# Substitutions in a minibinder against a LytTR family regulator

The starting design was a 94-residue minibinder, modelled against a LytTR family transcriptional regulator from Syntrophales, possibly a single domain of it. All structures and outcomes here were computed, and none was confirmed by experiment.

Target: MPKKSIKELSQELEPNQFWQIHRSTIVNVSKIENVSRSLTGRGILKLKNRPDSLTVSRQYLYLFKQM

Starting design: PPSFEISSPNYRERISVDEENARLEIELEDLDGEPIAIKGFPFRREDGRKRFVDEDSERAPSREAARALLRRYAPVLARFGFDVADLERRYRRQ

Backbone model:
């Protein structure tokens, strides 16, 4: 079976629950602790209950305007 | 598609290769099976080996992400046919 790109996969998941935040990354919004901005303008996304962070590319930061 | 799962007390990680789309995939789940995140890292084949695509500075794998891949998955990446020596040369801390 043909496989899907990350973008295509994000559209098949529940789009109000799963957001693409980087060309390589889809995140479950309910698992987000917070999103902050670095001095270079990229986003730093912290996950609940984990020390890891994810990068939010500048083109996807609009998703987090009110955060 | 071949896959490998790593379990920990707080989450599960599944790493696999999508050969058709030329992408390494990592799926993170919590212990209740609810997905946390999905990451995809494109690669290309060179001389029978897989190497990650490094397109531009904003979208290239960060040094932190590359070191995490090496730390957690080096033997698995080797089994999938990745050029781990090349990855170590590019992203070694020293």
């Amino acid at each position: 079976m043909p496989k899907k790109s990350i973008k295509e996969l994000s559209q098949e998941l529940e789009p109000n629950q799963f957001w693409q935040i980087h060309r390589s990354t889809i995140v479950n919004v309910s698992k987000i602790e917070n999103v902050s901005r670095s001095l270079t303008g990229r986003g730093i996304l912290k996950l609940k209950n984990r020390p890891d962070s994810l990068t939010v590319s500048r083109q996807y930061l609009y998703l987090f305007k009110q955060m | 598609p071949p896959s490998f799962e790593i379990s920990s007390p707080n989450y599960r990680e599944r790493i696999s290769v999508d050969e058709e789309n030329a992408r390494l995939e990592i799926e993170l789940e919590d212990l209740d099976g609810e997905p946390i995140a999905i990451k995809g890292f494109p690669f290309r084949r060179e001389d029978g080996r897989k190497r990650f695509v490094d397109e531009d500075s904003e979208r290239a794998p960060s040094r932190e992400a590359a070191r995490a891949l090496l730390r957690r998955y080096a033997p698995v990446l080797a089994r999938f046919g990745f050029d781990v020596a090349d990855l170590e040369r590019r992203y070694r801390r020293q």

The binder's fourth strand lay alongside a target strand and its preceding loop, with Ile36, Ile38 and Gly40 making backbone hydrogen bonds to target Asn28, Ile26 and Ser24, respectively. Binder Pro35 rested against target Phe18, while binder Asp30 and Glu34 formed salt bridges with target Lys31.

## Trial 1: p.Asp86Ala

With p.Asp86Ala, predicted binding was unchanged. Neither residue at this position in the binder's second helix made lasting contact with the target, and the starting sequence remained the working design.

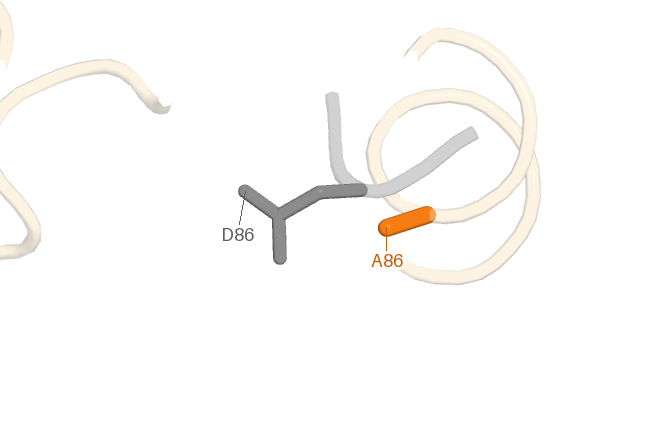
Close-up of p.Asp86Ala, with no target residue near enough to draw; close-ups show old side chains in gray, new ones in orange and target residues in blue. Each close-up shows one of several predicted models, with close polar atoms joined by dashes; the description keeps to bonds found in a majority of the models.

## Trial 2: p.Glu25Phe

The substitution p.Glu25Phe improved predicted binding and was kept. On the binder's third strand, glutamate had made no stable contact, whereas phenylalanine grazed target Lys4, Ile6 and Leu9. Binder Phe41 also settled against target Ser24. An aromatic ring probably suited this partly hydrophobic surface better than a carboxylate.

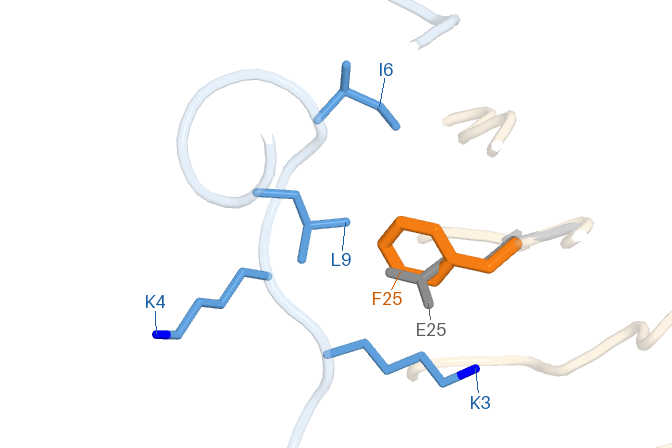
Close-up of p.Glu25Phe with target Lys3, Lys4, Ile6 and Leu9.

## Trial 3: p.Ile38Tyr

Predicted affinity increased with p.Ile38Tyr, which joined the working design. Isoleucine had been holding only its backbone bond to target Ile26. Tyrosine preserved that bond and nestled among target Leu9, Leu13, Phe18 and Ile26, suggesting that the larger ring covered a hydrophobic patch isoleucine had left underused. Binder Asp18 and Phe25 also gained contact with target Lys3 and Pro2, respectively.

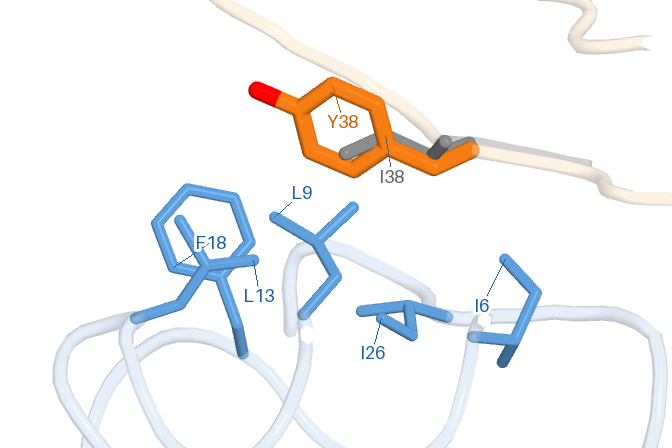
Close-up of p.Ile38Tyr with target Ile6, Leu9, Leu13, Phe18 and Ile26.

## Trial 4: p.Asp18Glu/p.Phe25Asn/p.Leu28Val

The combination p.Asp18Glu/p.Phe25Asn/p.Leu28Val came out far behind in the prediction and was dropped. Glu18 still met target Lys3, and Val28, like leucine, only brushed target Arg50. Asn25, however, lost the ring's contacts with target Pro2 and Lys4, making it the likeliest cause, though it was not tested alone.

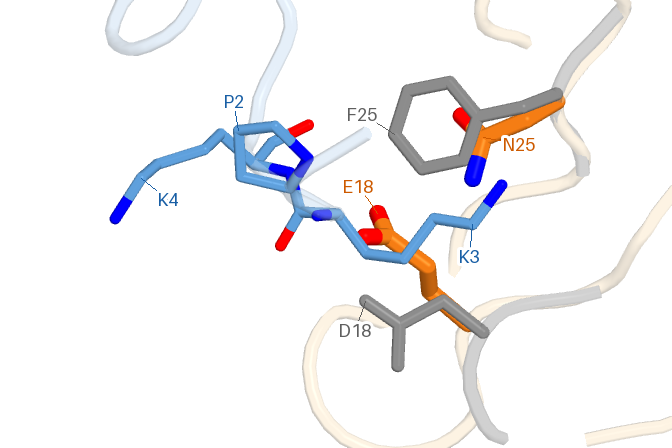
Close-up of p.Asp18Glu and p.Phe25Asn with target Pro2, Lys3 and Lys4.

## Trial 5: p.Gly40Arg

Predicted binding was reduced by p.Gly40Arg, so glycine stayed. Arginine retained the backbone bond to target Ser24, reached target Ser5 and Ile6, and hydrogen-bonded to the backbone of target Lys4. But binder Asn21 and Phe25 lost their holds on target Lys3 and Lys4, as though the added bulk had displaced the target's N-terminal segment.

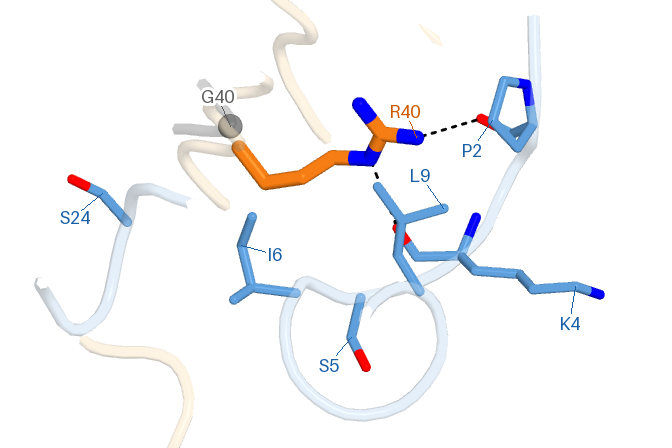
Close-up of p.Gly40Arg with target Pro2, Lys4, Ser5, Ile6, Leu9 and Ser24.

## Trial 6: p.Phe25Leu/p.Tyr38Arg/p.Gly40Arg

In silico, p.Phe25Leu/p.Tyr38Arg/p.Gly40Arg underperformed badly and was set aside. Leu25 lost target Pro2 and Lys4, and Arg38 kept only target Ile26 from the hydrophobic patch. The backbone bonds at positions 38 and 40 survived, but the binder shifted. Removing both rings probably compounded the cost of Arg40.

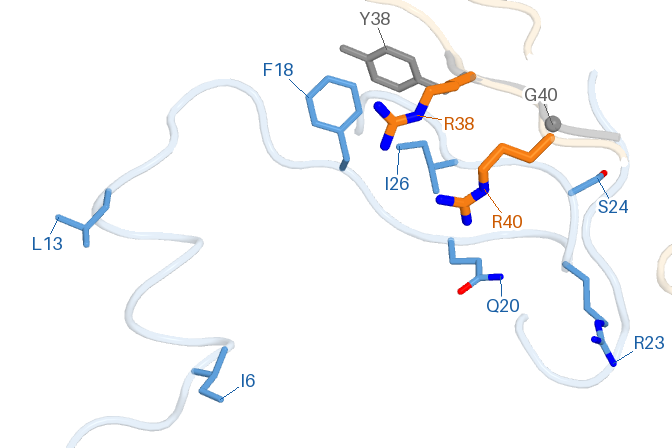
Close-up of p.Tyr38Arg and p.Gly40Arg with target Ile6, Leu13, Phe18, Gln20, Arg23, Ser24 and Ile26.

## Trial 7: p.Asn21Tyr/p.Asp30Tyr/p.Ile36Glu

The set p.Asn21Tyr/p.Asp30Tyr/p.Ile36Glu was predicted to be strongly deleterious and was discarded. The binder could not be placed reliably, leaving only the old contacts to interpret. Asn21 had bonded to the backbone of target Lys3, Asp30 had paired with target Lys31, and Ile36 had lain against target Lys31 and Leu47. Losing a salt bridge or putting a charge beside leucine could each have contributed.

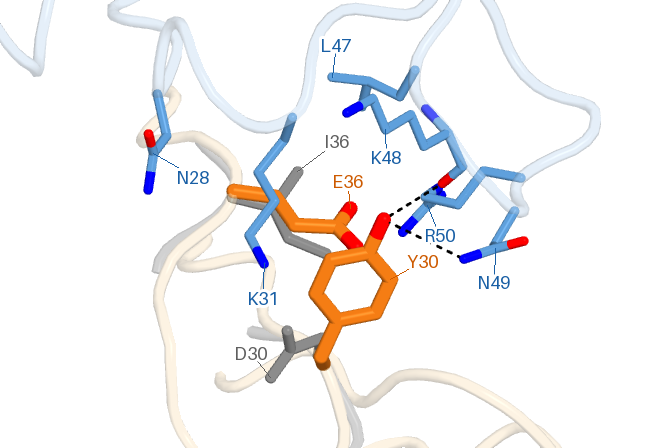
Close-up of p.Ile36Glu and p.Asp30Tyr with target Asn28, Lys31, Leu47, Lys48, Asn49 and Arg50.

## Trial 8: p.Pro35Val/p.Ala37Pro/p.Lys39Gln

Predicted affinity fell sharply with p.Pro35Val/p.Ala37Pro/p.Lys39Gln, which was not kept. Again the binder's placement was uncertain. Pro35 had contacted target Phe18 and Asn28, while Ala37 and Lys39 had only skimmed the target. Proline lacks an amide hydrogen and may have distorted the pairing strand at position 37, but the effects could not be separated.

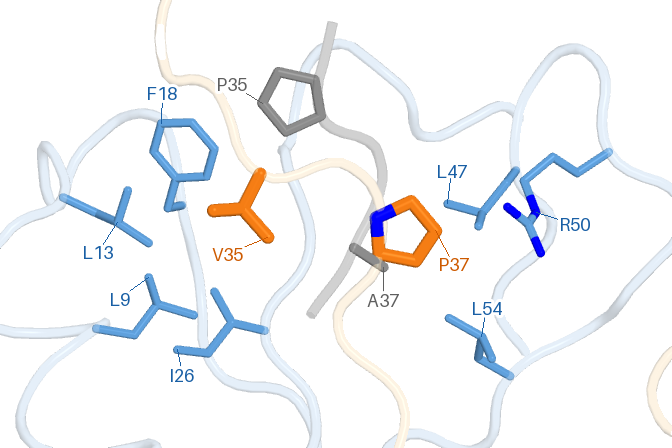
Close-up of p.Pro35Val and p.Ala37Pro with target Leu9, Leu13, Phe18, Ile26, Leu47, Arg50 and Leu54.

## Trial 9: p.Phe41Leu

The substitution p.Phe41Leu was predicted to be neutral, and phenylalanine stayed. Leucine touched target Ser24 more lightly, while other contacts came and went around the interface. A smaller hydrophobic side chain apparently sufficed at this end of the fourth strand.

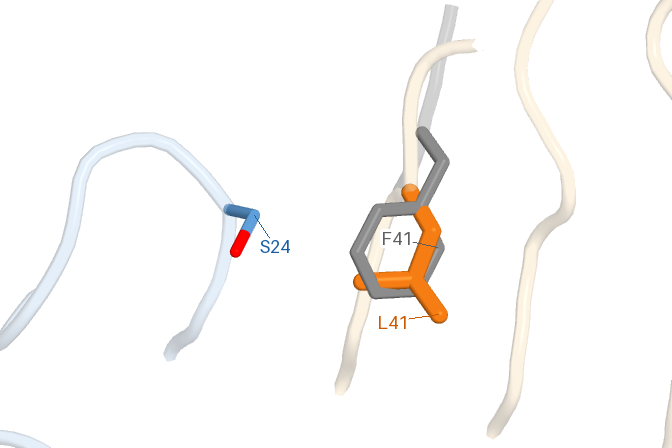
Close-up of p.Phe41Leu with target Ser24.

## Trial 10: p.Glu34Asp/p.Lys39Arg/p.Glu58Asp

The variant p.Glu34Asp/p.Lys39Arg/p.Glu58Asp came out ahead in the prediction and became the working design. Asp34 maintained the salt bridge to target Lys31, and neither acid at position 58 made lasting contact. Where Lys39 had made glancing contacts, arginine lay against target Thr25 and hydrogen-bonded to it. Its guanidinium group offers a plausible explanation, although no trial isolated it. Binder Phe25 meanwhile exchanged target Lys4 for Leu9.

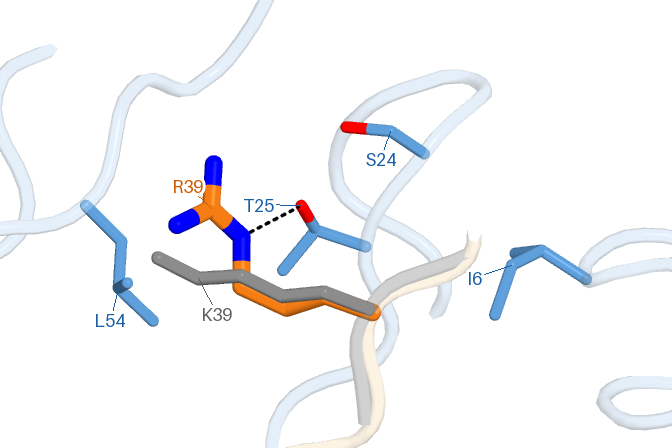
Close-up of p.Lys39Arg with target Ile6, Ser24, Thr25 and Leu54.

## Trial 11: p.Gly40Leu

With p.Gly40Leu, predicted binding was greatly reduced, and the substitution was rejected. Leucine kept the backbone bond to target Ser24 and added contact with target Ile6, while binder Glu64 lost its salt bridge to target Arg42. Since a hydrophobic residue also fared poorly here, limited room seemed a better explanation than charge.

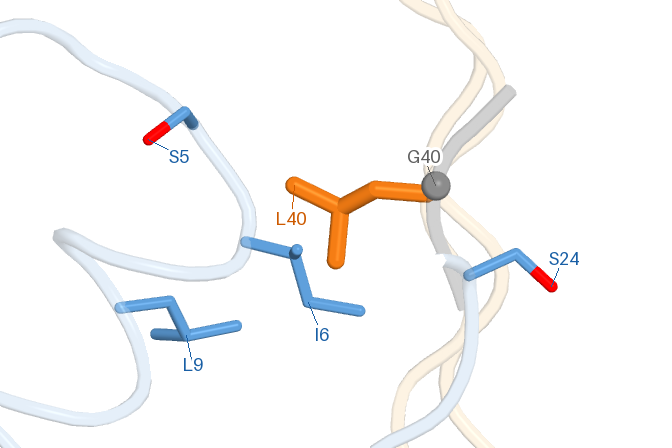
Close-up of p.Gly40Leu with target Ser5, Ile6, Leu9 and Ser24.

## Trial 12: p.Glu13Asp/p.Gly40Leu/p.Phe41Asp

The combination p.Glu13Asp/p.Gly40Leu/p.Phe41Asp underperformed in silico and was not adopted. Asp13 gained a salt bridge to target Arg50, and Asp41 hydrogen-bonded to target Ser24. Leu40 pressed against target Ser5 and Ile6, while binder Phe25 and Tyr38 lost side-chain contact with target Leu9 and Ile26, respectively. The new polar contacts may have softened the penalty seen with Leu40 alone.

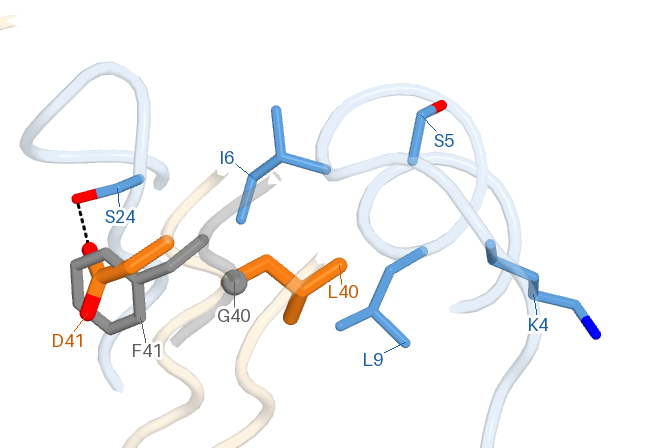
Close-up of p.Gly40Leu and p.Phe41Asp with target Lys4, Ser5, Ile6, Leu9 and Ser24.

## Trial 13: p.Gly40Leu/p.Phe41Arg/p.Glu64Asp

Predicted affinity decreased steeply with p.Gly40Leu/p.Phe41Arg/p.Glu64Asp, leaving the working design as it was. Leu40 again met target Ser5 and Ile6, Arg41 scarcely reached target Ser24, and Asp64 lacked the salt bridge to target Arg42. Leu40 alone had caused a large drop, so the others' roles were unclear.

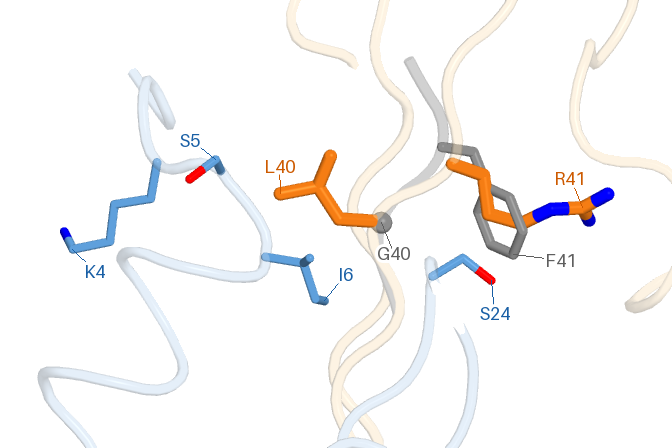
Close-up of p.Gly40Leu and p.Phe41Arg with target Lys4, Ser5, Ile6 and Ser24.

## Trial 14: p.Arg23Val/p.Gly40Ala/p.Glu64Asp

The set p.Arg23Val/p.Gly40Ala/p.Glu64Asp came out behind in the prediction and was dropped. Val23 gave up arginine's contacts with target Lys4 and Ser5, and Asp64 again missed target Arg42. Ala40 kept its backbone bond and touched target Ile6. Even a methyl group may have been unwelcome there, but losing Arg23 could equally explain the result.

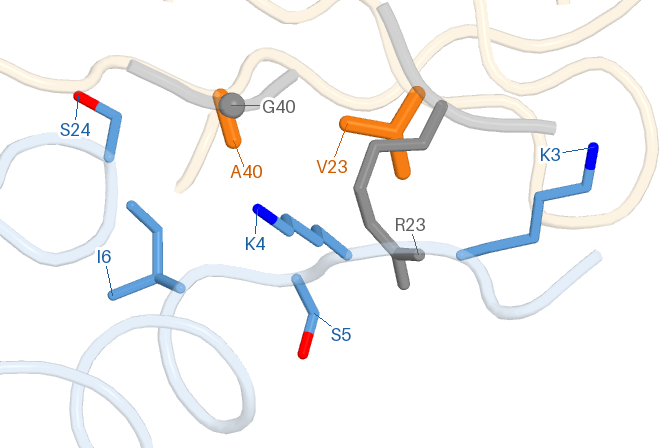
Close-up of p.Gly40Ala and p.Arg23Val with target Lys3, Lys4, Ser5, Ile6 and Ser24.

## Trial 15: p.Phe41Asp

On its own, p.Phe41Asp was predicted to be strongly deleterious and was rejected. Aspartate lost contact with target Ser24, and binder Arg23 and Glu64 also let go of their partners. Given that leucine was tolerated, nonpolar bulk probably steadied this region. The milder loss in trial 12, where Asp41 bonded to target Ser24, suggests that context mattered.

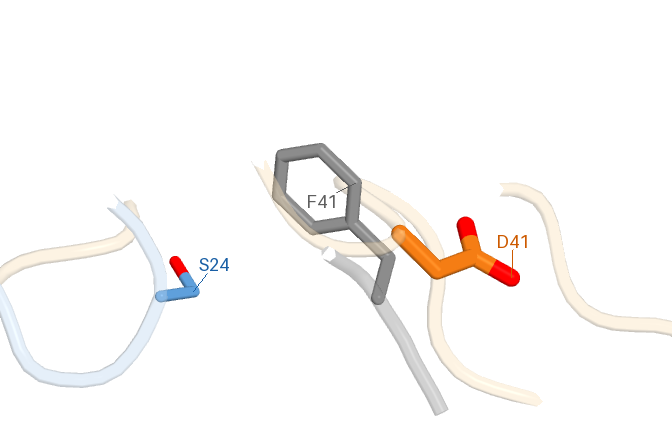
Close-up of p.Phe41Asp with target Ser24.

## Trial 16: p.Glu64Asp

Predicted binding was unchanged by p.Glu64Asp, and glutamate stayed. The shorter acid, on the binder's first helix, lost the salt bridge to target Arg42. That bridge therefore seemed dispensable, and its loss probably explained little of the earlier declines.

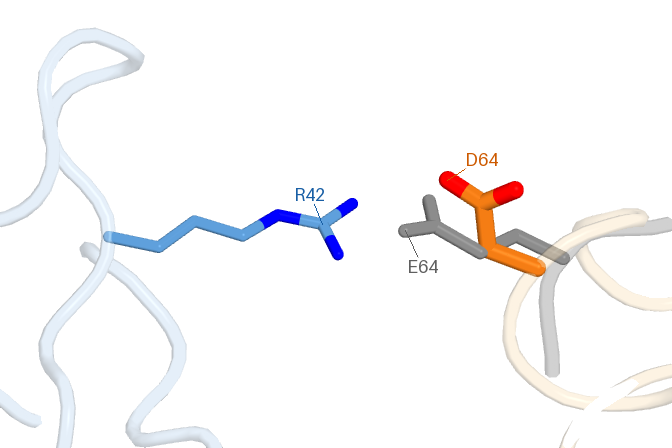
Close-up of p.Glu64Asp with target Arg42.

## The final design and what the target wants

The best design came from trial 10 and carried p.Glu25Phe/p.Glu34Asp/p.Ile38Tyr/p.Lys39Arg/p.Glu58Asp. It came out far ahead of the start in the prediction, with a confidently modelled interface.

Final design: PPSFEISSPNYRERISVDEENARLFIELEDLDGDPIAYRGFPFRREDGRKRFVDEDSDRAPSREAARALLRRYAPVLARFGFDVADLERRYRRQ

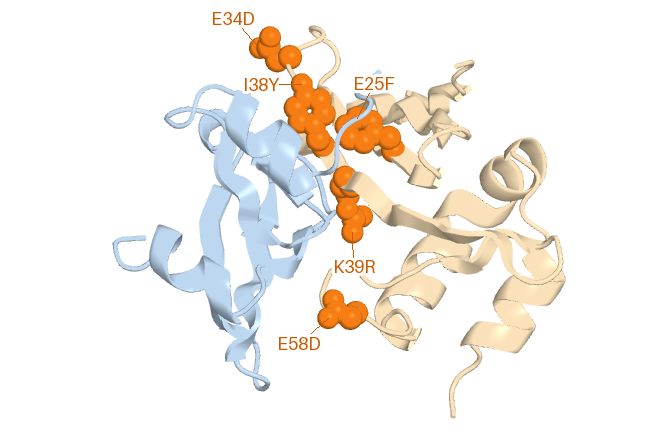
The whole final complex, with the target in pale blue, the binder in pale orange and side chains differing from the start as orange spheres.

The predictions favored a binder strand whose residues 36, 38 and 40 paired with target Asn28, Ile26 and Ser24. The clearest side-chain preferences were aromatic: Tyr38 against target Leu9, Leu13, Phe18 and Ile26, and Phe25 beside target Pro2 and Leu9. Position 40 did best as glycine, and position 41 as a hydrophobic residue.

Support was less direct for Arg39 at target Thr25, Arg23 along target Lys4 and Ser5, Pro35 and Ile36 against target Phe18 and Leu47, and acids at 30 and 34 facing target Lys31, since these were only changed in groups.

The predictions argued against bulk at binder position 40, aspartate at 41 and, more tentatively, polar replacements at 25, 36 or 38 and proline within the pairing strand.